# Reshaping a minibinder against a Streptomycetaceae substrate-binding domain

An arginine stood out at this site, poised on a strand between an aspartate and a largely nonpolar surface. It belonged to the target, a substrate-binding domain-containing protein from Streptomycetaceae, whose partner here was a 64-residue minibinder. Every structure below, and every gain, loss or tie, was estimated by computer rather than measured.

Target sequence: MFRADQPRARRGVHREVGRGTAGEVADGKADIAIATLGGSVPLPPGLVASGLLEEPYALVHPTGHTAPRSLPLVDWAENCGSYTRDWWAAQDWIPEATVEADDDGAVLSLVSGGHGMAIMPALSLVGAADSVTITDLGVERPTRRVGYVTTSELAGSAGVRALVRELRAAAPQRKGLPQ

Starting binder: MIPRVRVIERDGRLVLIANEDGERTEFVAEQRSGPDSILAFALRLLDRSPDGIAIRQVPEDDAD

In silico complex, binder last:
Amino acid sequence: MFRADQPRARRGVHREVGRGTAGEVADGKADIAIATLGGSVPLPPGLVASGLLEEPYALVHPTGHTAPRSLPLVDWAENCGSYTRDWWAAQDWIPEATVEADDDGAVLSLVSGGHGMAIMPALSLVGAADSVTITDLGVERPTRRVGYVTTSELAGSAGVRALVRELRAAAPQRKGLPQ
Amino acid sequence: MIPRVRVIERDGRLVLIANEDGERTEFVAEQRSGPDSILAFALRLLDRSPDGIAIRQVPEDDAD
């Protein structure tokens, strides 16, 4: 849209640096990041990552709808992750998406208005309007691995350890056995 | 746009401070689970940025 007069340095050289919040931590601009883990891109040297929870995806649909799976599927690229695509293809009931939204707020607006249903991370929908219902997809449901990224040095620091402790205390327990 | 959060300690509790569109939000970490937890707060911010959220620890004086 607006690339006519910018410096025309070698395009490949400039674009491999500083992607995402892992880059922010690596550059010293943040002490810790919370992110979805498990992509194919390796962590930069000097960074460590650890999981906090496996957040399940759920069916999000208009409250009171008698056949929510028959609604158009709203797709959104960011939180559907590449690995949920294989799971979607294996489900006989999931149609091809005919509605596309840019972010989670747009998805929820479309669902609230009765225009579709979506498959979204469930725990992040805190405070969703009563017009939206979240339904569990069962034991085979996809998840996203949410965790944190920090430096090897800061991982042992009092501040980062305190934050991680609070995050872990809030995380849902998975097995129910004493840890 | 990467959500940027500052963390301070106040009265023995962690306080998370987010500034978004000129609006300052404070979240006091407490021993809770569910929708009012520190994790739920972080997950809501994460949904606005699939690249993650960036957290910086700052002294309490700099949080003001």

At the outset, the binder's fourth strand paired with the target strand running from D31 to I34. The binder's helix laid L39, L43 and L46 against the target and presented D47 to that arginine, R144. Each mutant carried several swaps, all in the binder, and was compared with the parent, the best design so far.

## 1. A29R, E30K, P35W and Q57K

This mutant ranked worse than the starting parent. Binder R29 formed a salt bridge with target E166, and W35 reached target L123 as well as V126. However, K57 gave up the glutamine's contact with target G159, and binder D51 lost its backbone pairing with target T21. The new contacts apparently did not cover the losses.

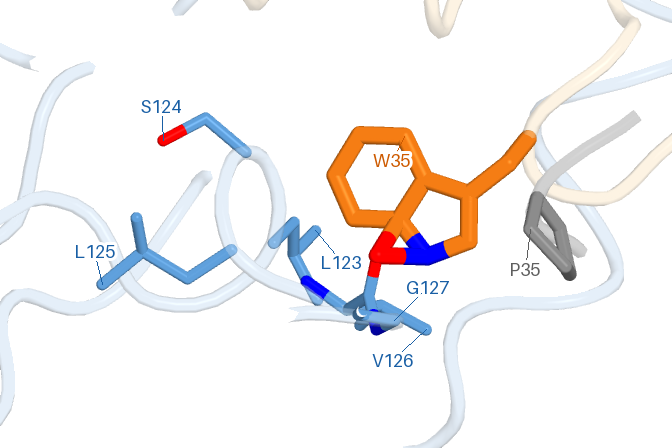
P35W near target L123 and V126, with the old side chain gray, the new one orange and target residues blue. Dashes in these pictures mark polar contacts in a single prediction; a bond that most other predictions lack is treated as absent in the text.

## 2. L39Y, A42V and I55Y

Together, these swaps were predicted to destabilize the complex greatly, and no reliable binding geometry emerged. In the parent, L39 nestled among target L53, L167, A170 and A171, while I55 lay against target I32, I34 and L163. Tyrosine may have been too bulky or polar for either nonpolar spot.

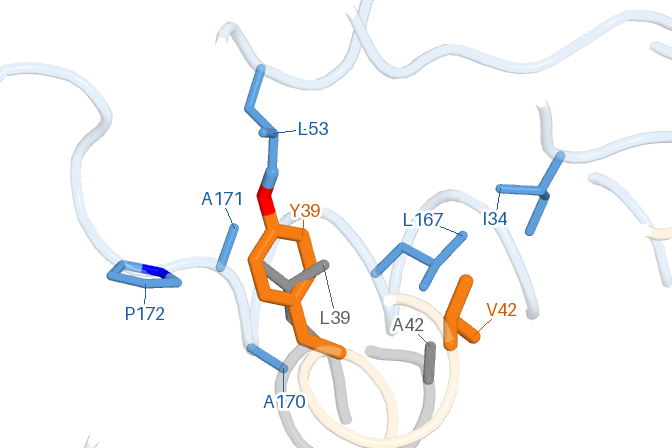
L39Y and A42V with target I34, L53, L167 and A170.

## 3. S37F, A42G, L43F and I53F

The mutant ranked far lower, with its placement uncertain. Binder L43 had fitted among target E55, L123, S124 and V146, and binder I53 against target I34. Rigid rings could have crowded those positions, while glycine tends to weaken a helix.

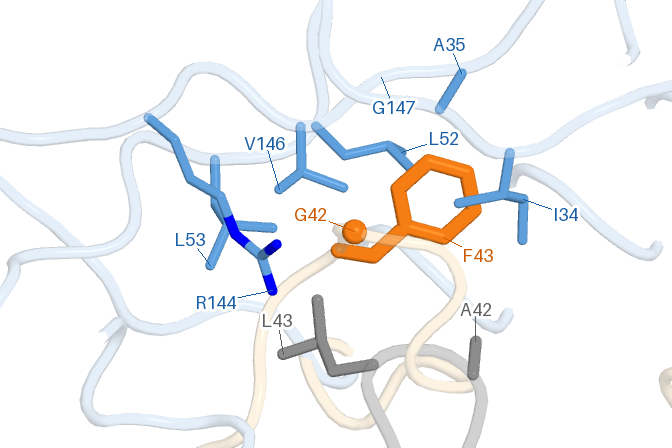
L43F and A42G, overlaid on the parent's pose, with target I34, L53 and V146.

## 4. L39Y, D47N, G52F and Q57H

This combination ranked far worse and could not be positioned with confidence. It again replaced the well-packed binder L39, put a ring where G52 skirted target T21, I34 and A35, and removed D47's salt bridge with target R144. No single swap could be blamed.

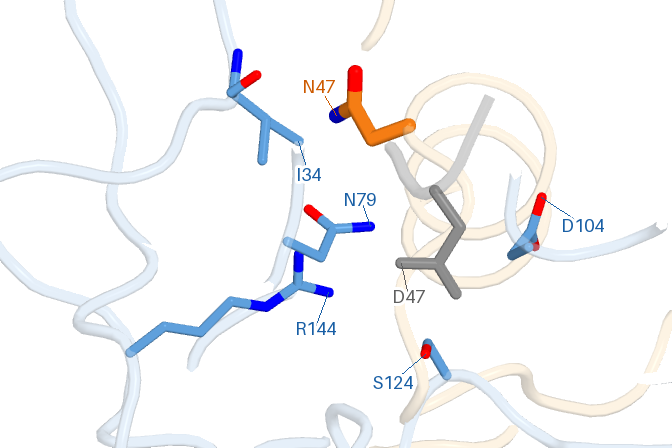
D47N, overlaid on the parent's pose, with target D104, S124 and R144.

## 5. L14K, L39K, L43F and D47Q

A large destabilization was predicted, again without a dependable pose. Binder L14 had rested against target A162, L163 and E166, and L39 in its nonpolar pocket. Burying lysine's charge is costly, which offered one explanation, although L43 and D47 changed too.

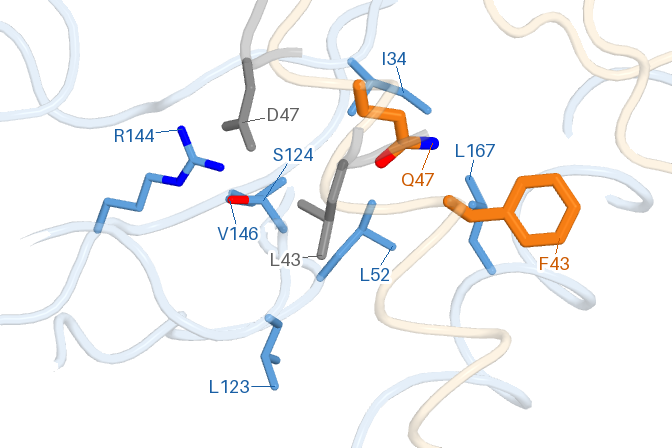
L43F and D47Q, overlaid on the parent's pose, with target L123, S124, R144 and V146.

## 6. R32Y, P35W and A42W

The result ranked far below the parent. Binder W35 spread from target V126 to A170, A171 and P172, and W42 met target I34 and L167. Meanwhile, binder I38 let go of target E166 and L167, and binder I53 stopped resting against target I34. The tryptophans seemed to displace existing packing.

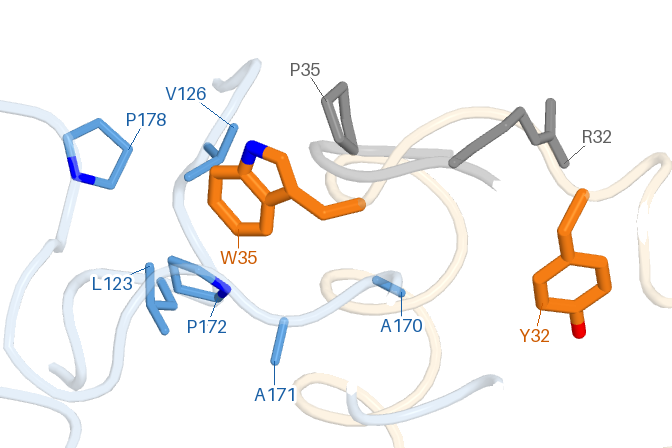
P35W and R32Y, with the old binder overlaid on the new pose, near target V126, A170 and P172.

## 7. S37G, A42S and D51S

These small residues gave a mutant that ranked far worse and bound in a different modelled pose. Binder D51 had hydrogen-bonded to target T21, whereas S51 held no lasting contact. Binder S42, formerly an alanine grazing target I34, now bonded to target E24, a sign of how much the binder had moved.

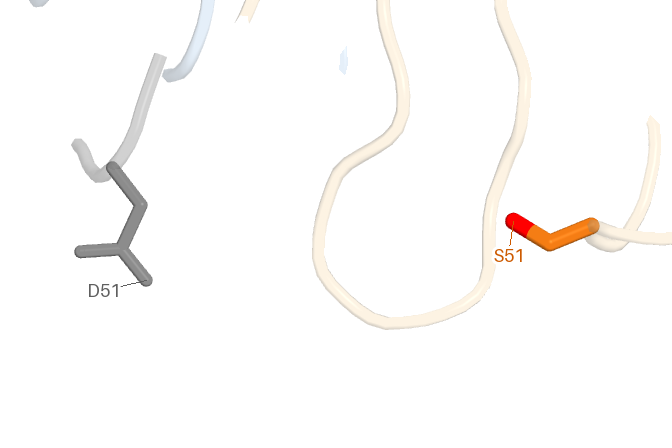
D51S, with the old binder overlaid on the new pose and no target residue close enough to draw.

## 8. I2L, A42L and Q57F

This set was predicted to stabilize the complex, and the mutant became the parent. Binder F57 kept its backbone hydrogen bond to target D31 and extended its packing from target G159 to D31, I32, V160 and L163. Binder L42 reached target L167, while L2 kept the old contacts with target T21 and E24. Better coverage of nonpolar surface was the likely benefit, though no swap was tested alone.

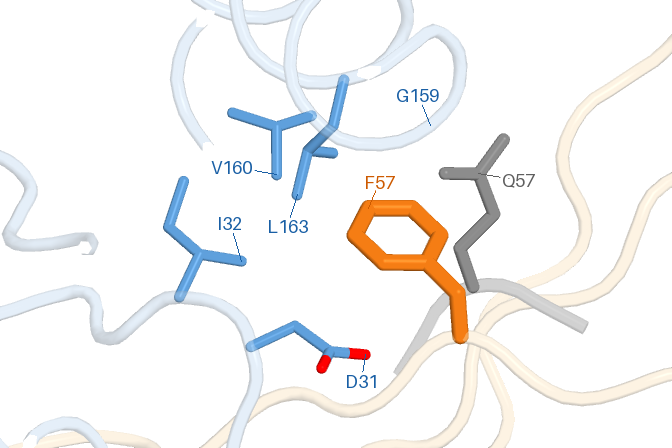
Q57F with target D31, I32, G159, V160 and L163.

## 9. E9R, S33D and D47N

The mutant ranked about level with the parent, which was retained. Binder D47 had bridged to target R144 but sat near the like charge of target D104. Neutral N47 hydrogen-bonded to both, and still to target S124, so relieved repulsion may have offset the lost salt bridge. Binder R9 only brushed target A162, and D33 made no stable contact.

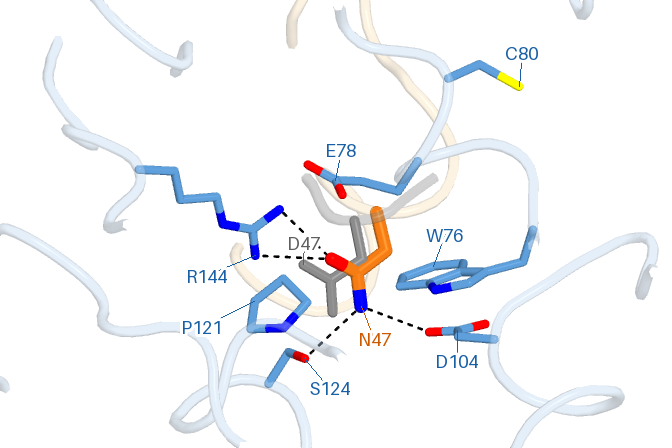
D47N with target D104, S124 and R144.

## 10. L43F, G52A and R56Y

Ranking fell far below the parent's. Of the leucine's partners, binder F43 kept only target L123, and Y56 lost the arginine's hydrogen bonds to the backbone of target G28 and K29. Binder L42 also left target L167, suggesting that the helix no longer sat as snugly.

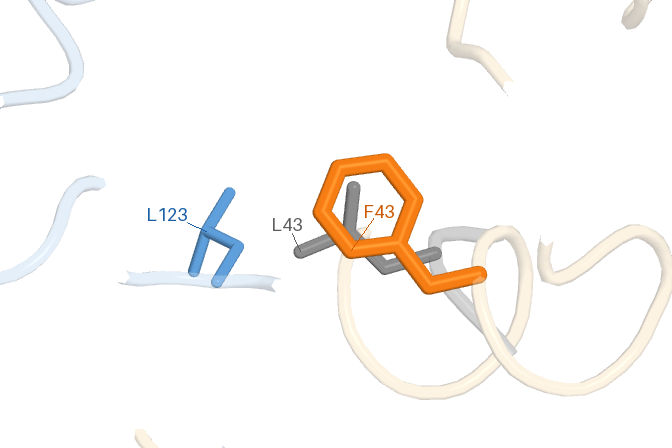
L43F, with the old binder overlaid on the new pose, beside target L123.

## 11. P3L, L16F, S33D and D47N

This mutant ranked higher and took over as the parent. Binder F16 reached target L163, where leucine had made no lasting contact, and N47 again bonded to target D104, S124 and R144. Binder L3 stayed off the target. Since S33D and D47N had also appeared in the tied mutant 9, F16 was a plausible contributor, but the other differences prevented firm credit.

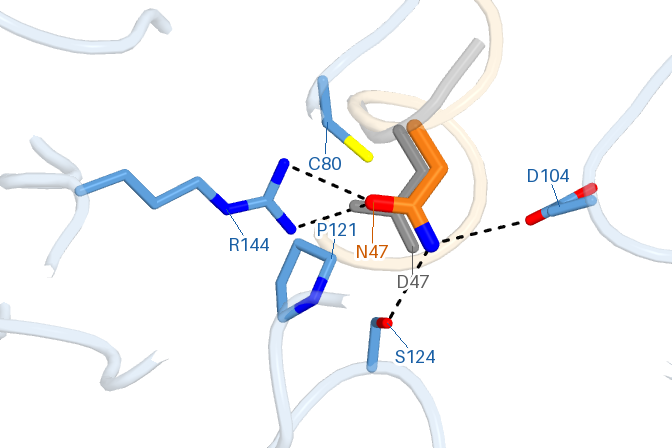
D47N with target C80, D104, S124 and R144.

## 12. L43A, D51P, A54L and F57Y

The swaps were predicted to destabilize the complex. Binder A43 still touched target L123 but no longer E55, S124 or V146, and Y57 lost the phenylalanine's packing with target D31, V160 and L163. Binder P51 kept the bond to target T21, and L54 added target A30. A shortened side chain and a hydroxyl near nonpolar surface probably outweighed that gain.

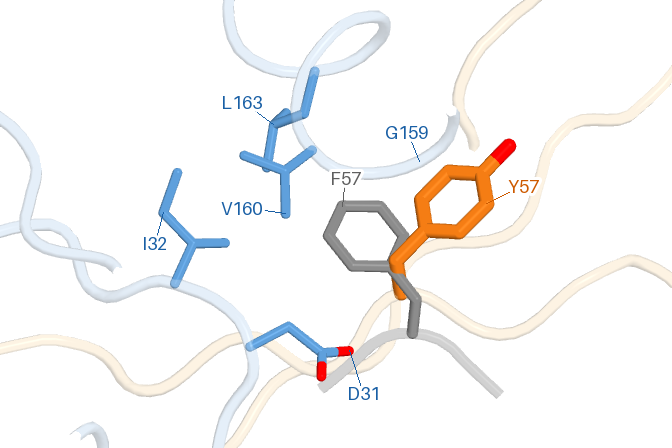
F57Y with target D31, G159, V160 and L163.

## 13. G34A, L39A, I53T and I55K

The mutant ranked far lower, and no trustworthy pose was found. Alanine would underfill the pocket of binder L39. Threonine and lysine could in principle still pair with the target strand through their backbones, but would cover target I32 and I34 less well than the isoleucines had.

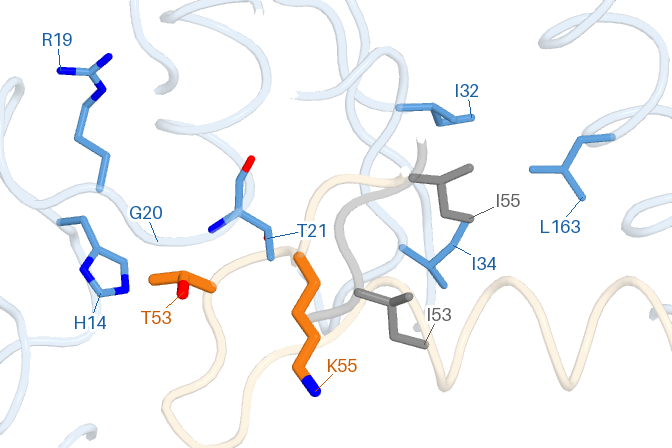
I55K and I53T, overlaid on the parent's pose, with target T21, I32, I34 and L163.

## 14. L46Y, N47F, G52L and R56H

Here the prediction was a much less stable complex with a shifted pose. Binder F47 touched target D104, but its ring could not replace the asparagine's hydrogen bonds. Binder Y46 lost the leucine's packing with target A35, R144 and V146. New contacts from L52 to target T21 and H56 to target D31 seemed poor compensation.

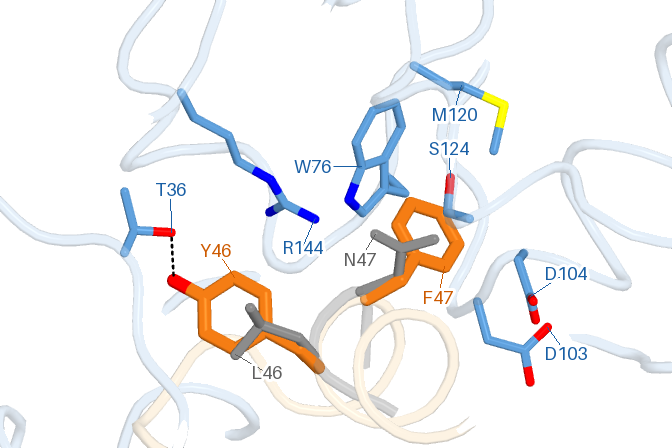
N47F and L46Y with target W76, D104, S124 and R144.

## 15. N19D, E23R and F41Y

The mutant ranked better and became the parent. None of these positions held a lasting target contact before or after. Elsewhere, binder F16 gained target A162 and E166, and binder E30 formed a backbone hydrogen bond to E166, while binder L2 and R4 released target E24. The effect was presumably indirect, and the contacts did not explain it.

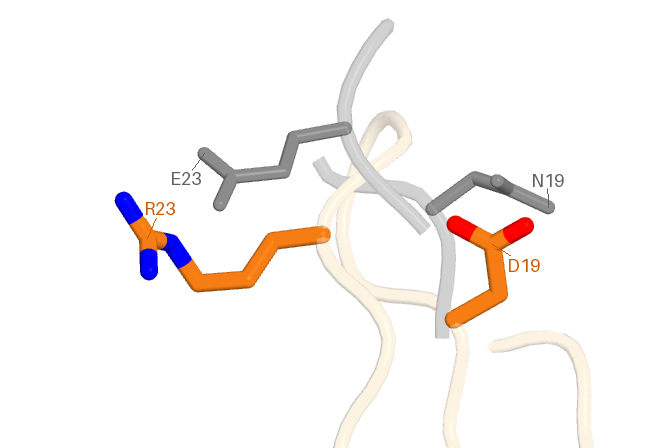
N19D and E23R, with the old binder overlaid on the new pose and no target residue close enough to draw.

## 16. G34W, D51Q and A54T

This mutant ranked lower than the parent. Binder W34 reached target L123, V126 and P172, T54 added target A30, and binder R4 regained its salt bridge with target E24. But Q51 lost the hydrogen bond to target T21, and binder F16 and E30 gave up their recent gains, which may have mattered more.

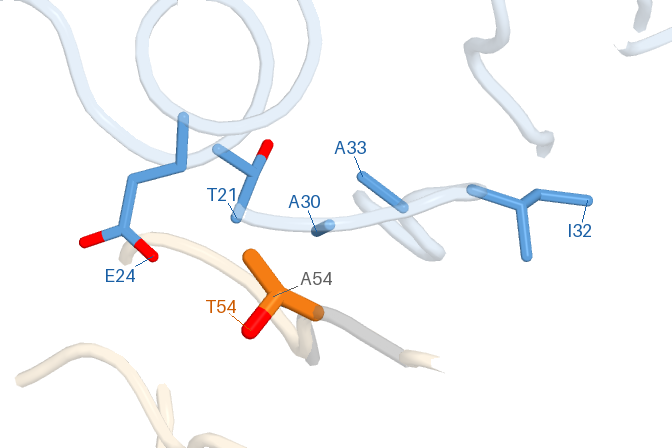
A54T with target T21, E24 and A30.

## The resulting design

Mutant 15 was the best overall, ranking far better than the start with a confidently predicted interface. It carried I2L, A42L and Q57F from mutant 8, then P3L, L16F, S33D and D47N from mutant 11, and its own N19D, E23R and F41Y.

Final binder: MLLRVRVIERDGRLVFIADEDGRRTEFVAEQRDGPDSILAYLLRLLNRSPDGIAIRFVPEDDAD

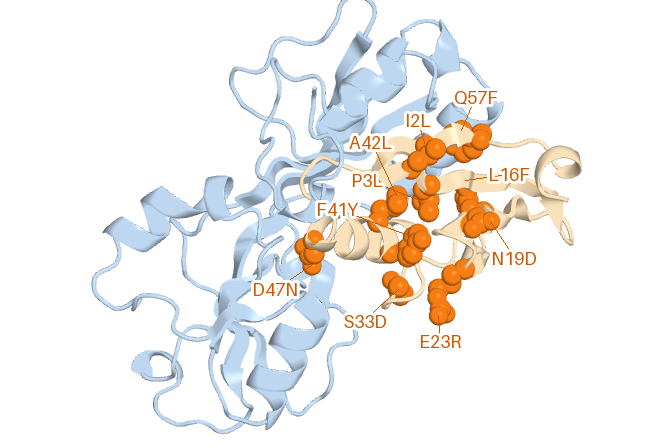
The whole final complex, with the target pale blue, the binder pale orange and side chains that differ from the start as orange spheres.

## What this target wants from a binder

The predictions favored a binder strand paired with target D31 to I34, with isoleucines at binder positions 53 and 55. They also favored helix leucines at 39, 42, 43 and 46, covering target L53, L167, L123 and V146. Phenylalanines at binder positions 16 and 57 suited the surface around target L163.

Among the polar contacts, the preferred designs used N47 to hydrogen-bond with target D104, S124 and R144, though asparagine was not shown to beat aspartate on its own. They also kept binder D51 bonded to target T21.

The changes to avoid, always judged in combination, were aromatic, charged or undersized replacements for the core leucines and isoleucines, anything larger than glycine at binder position 52, and tryptophan at 34, 35 or 42. Added contacts were often not enough when existing ones were lost.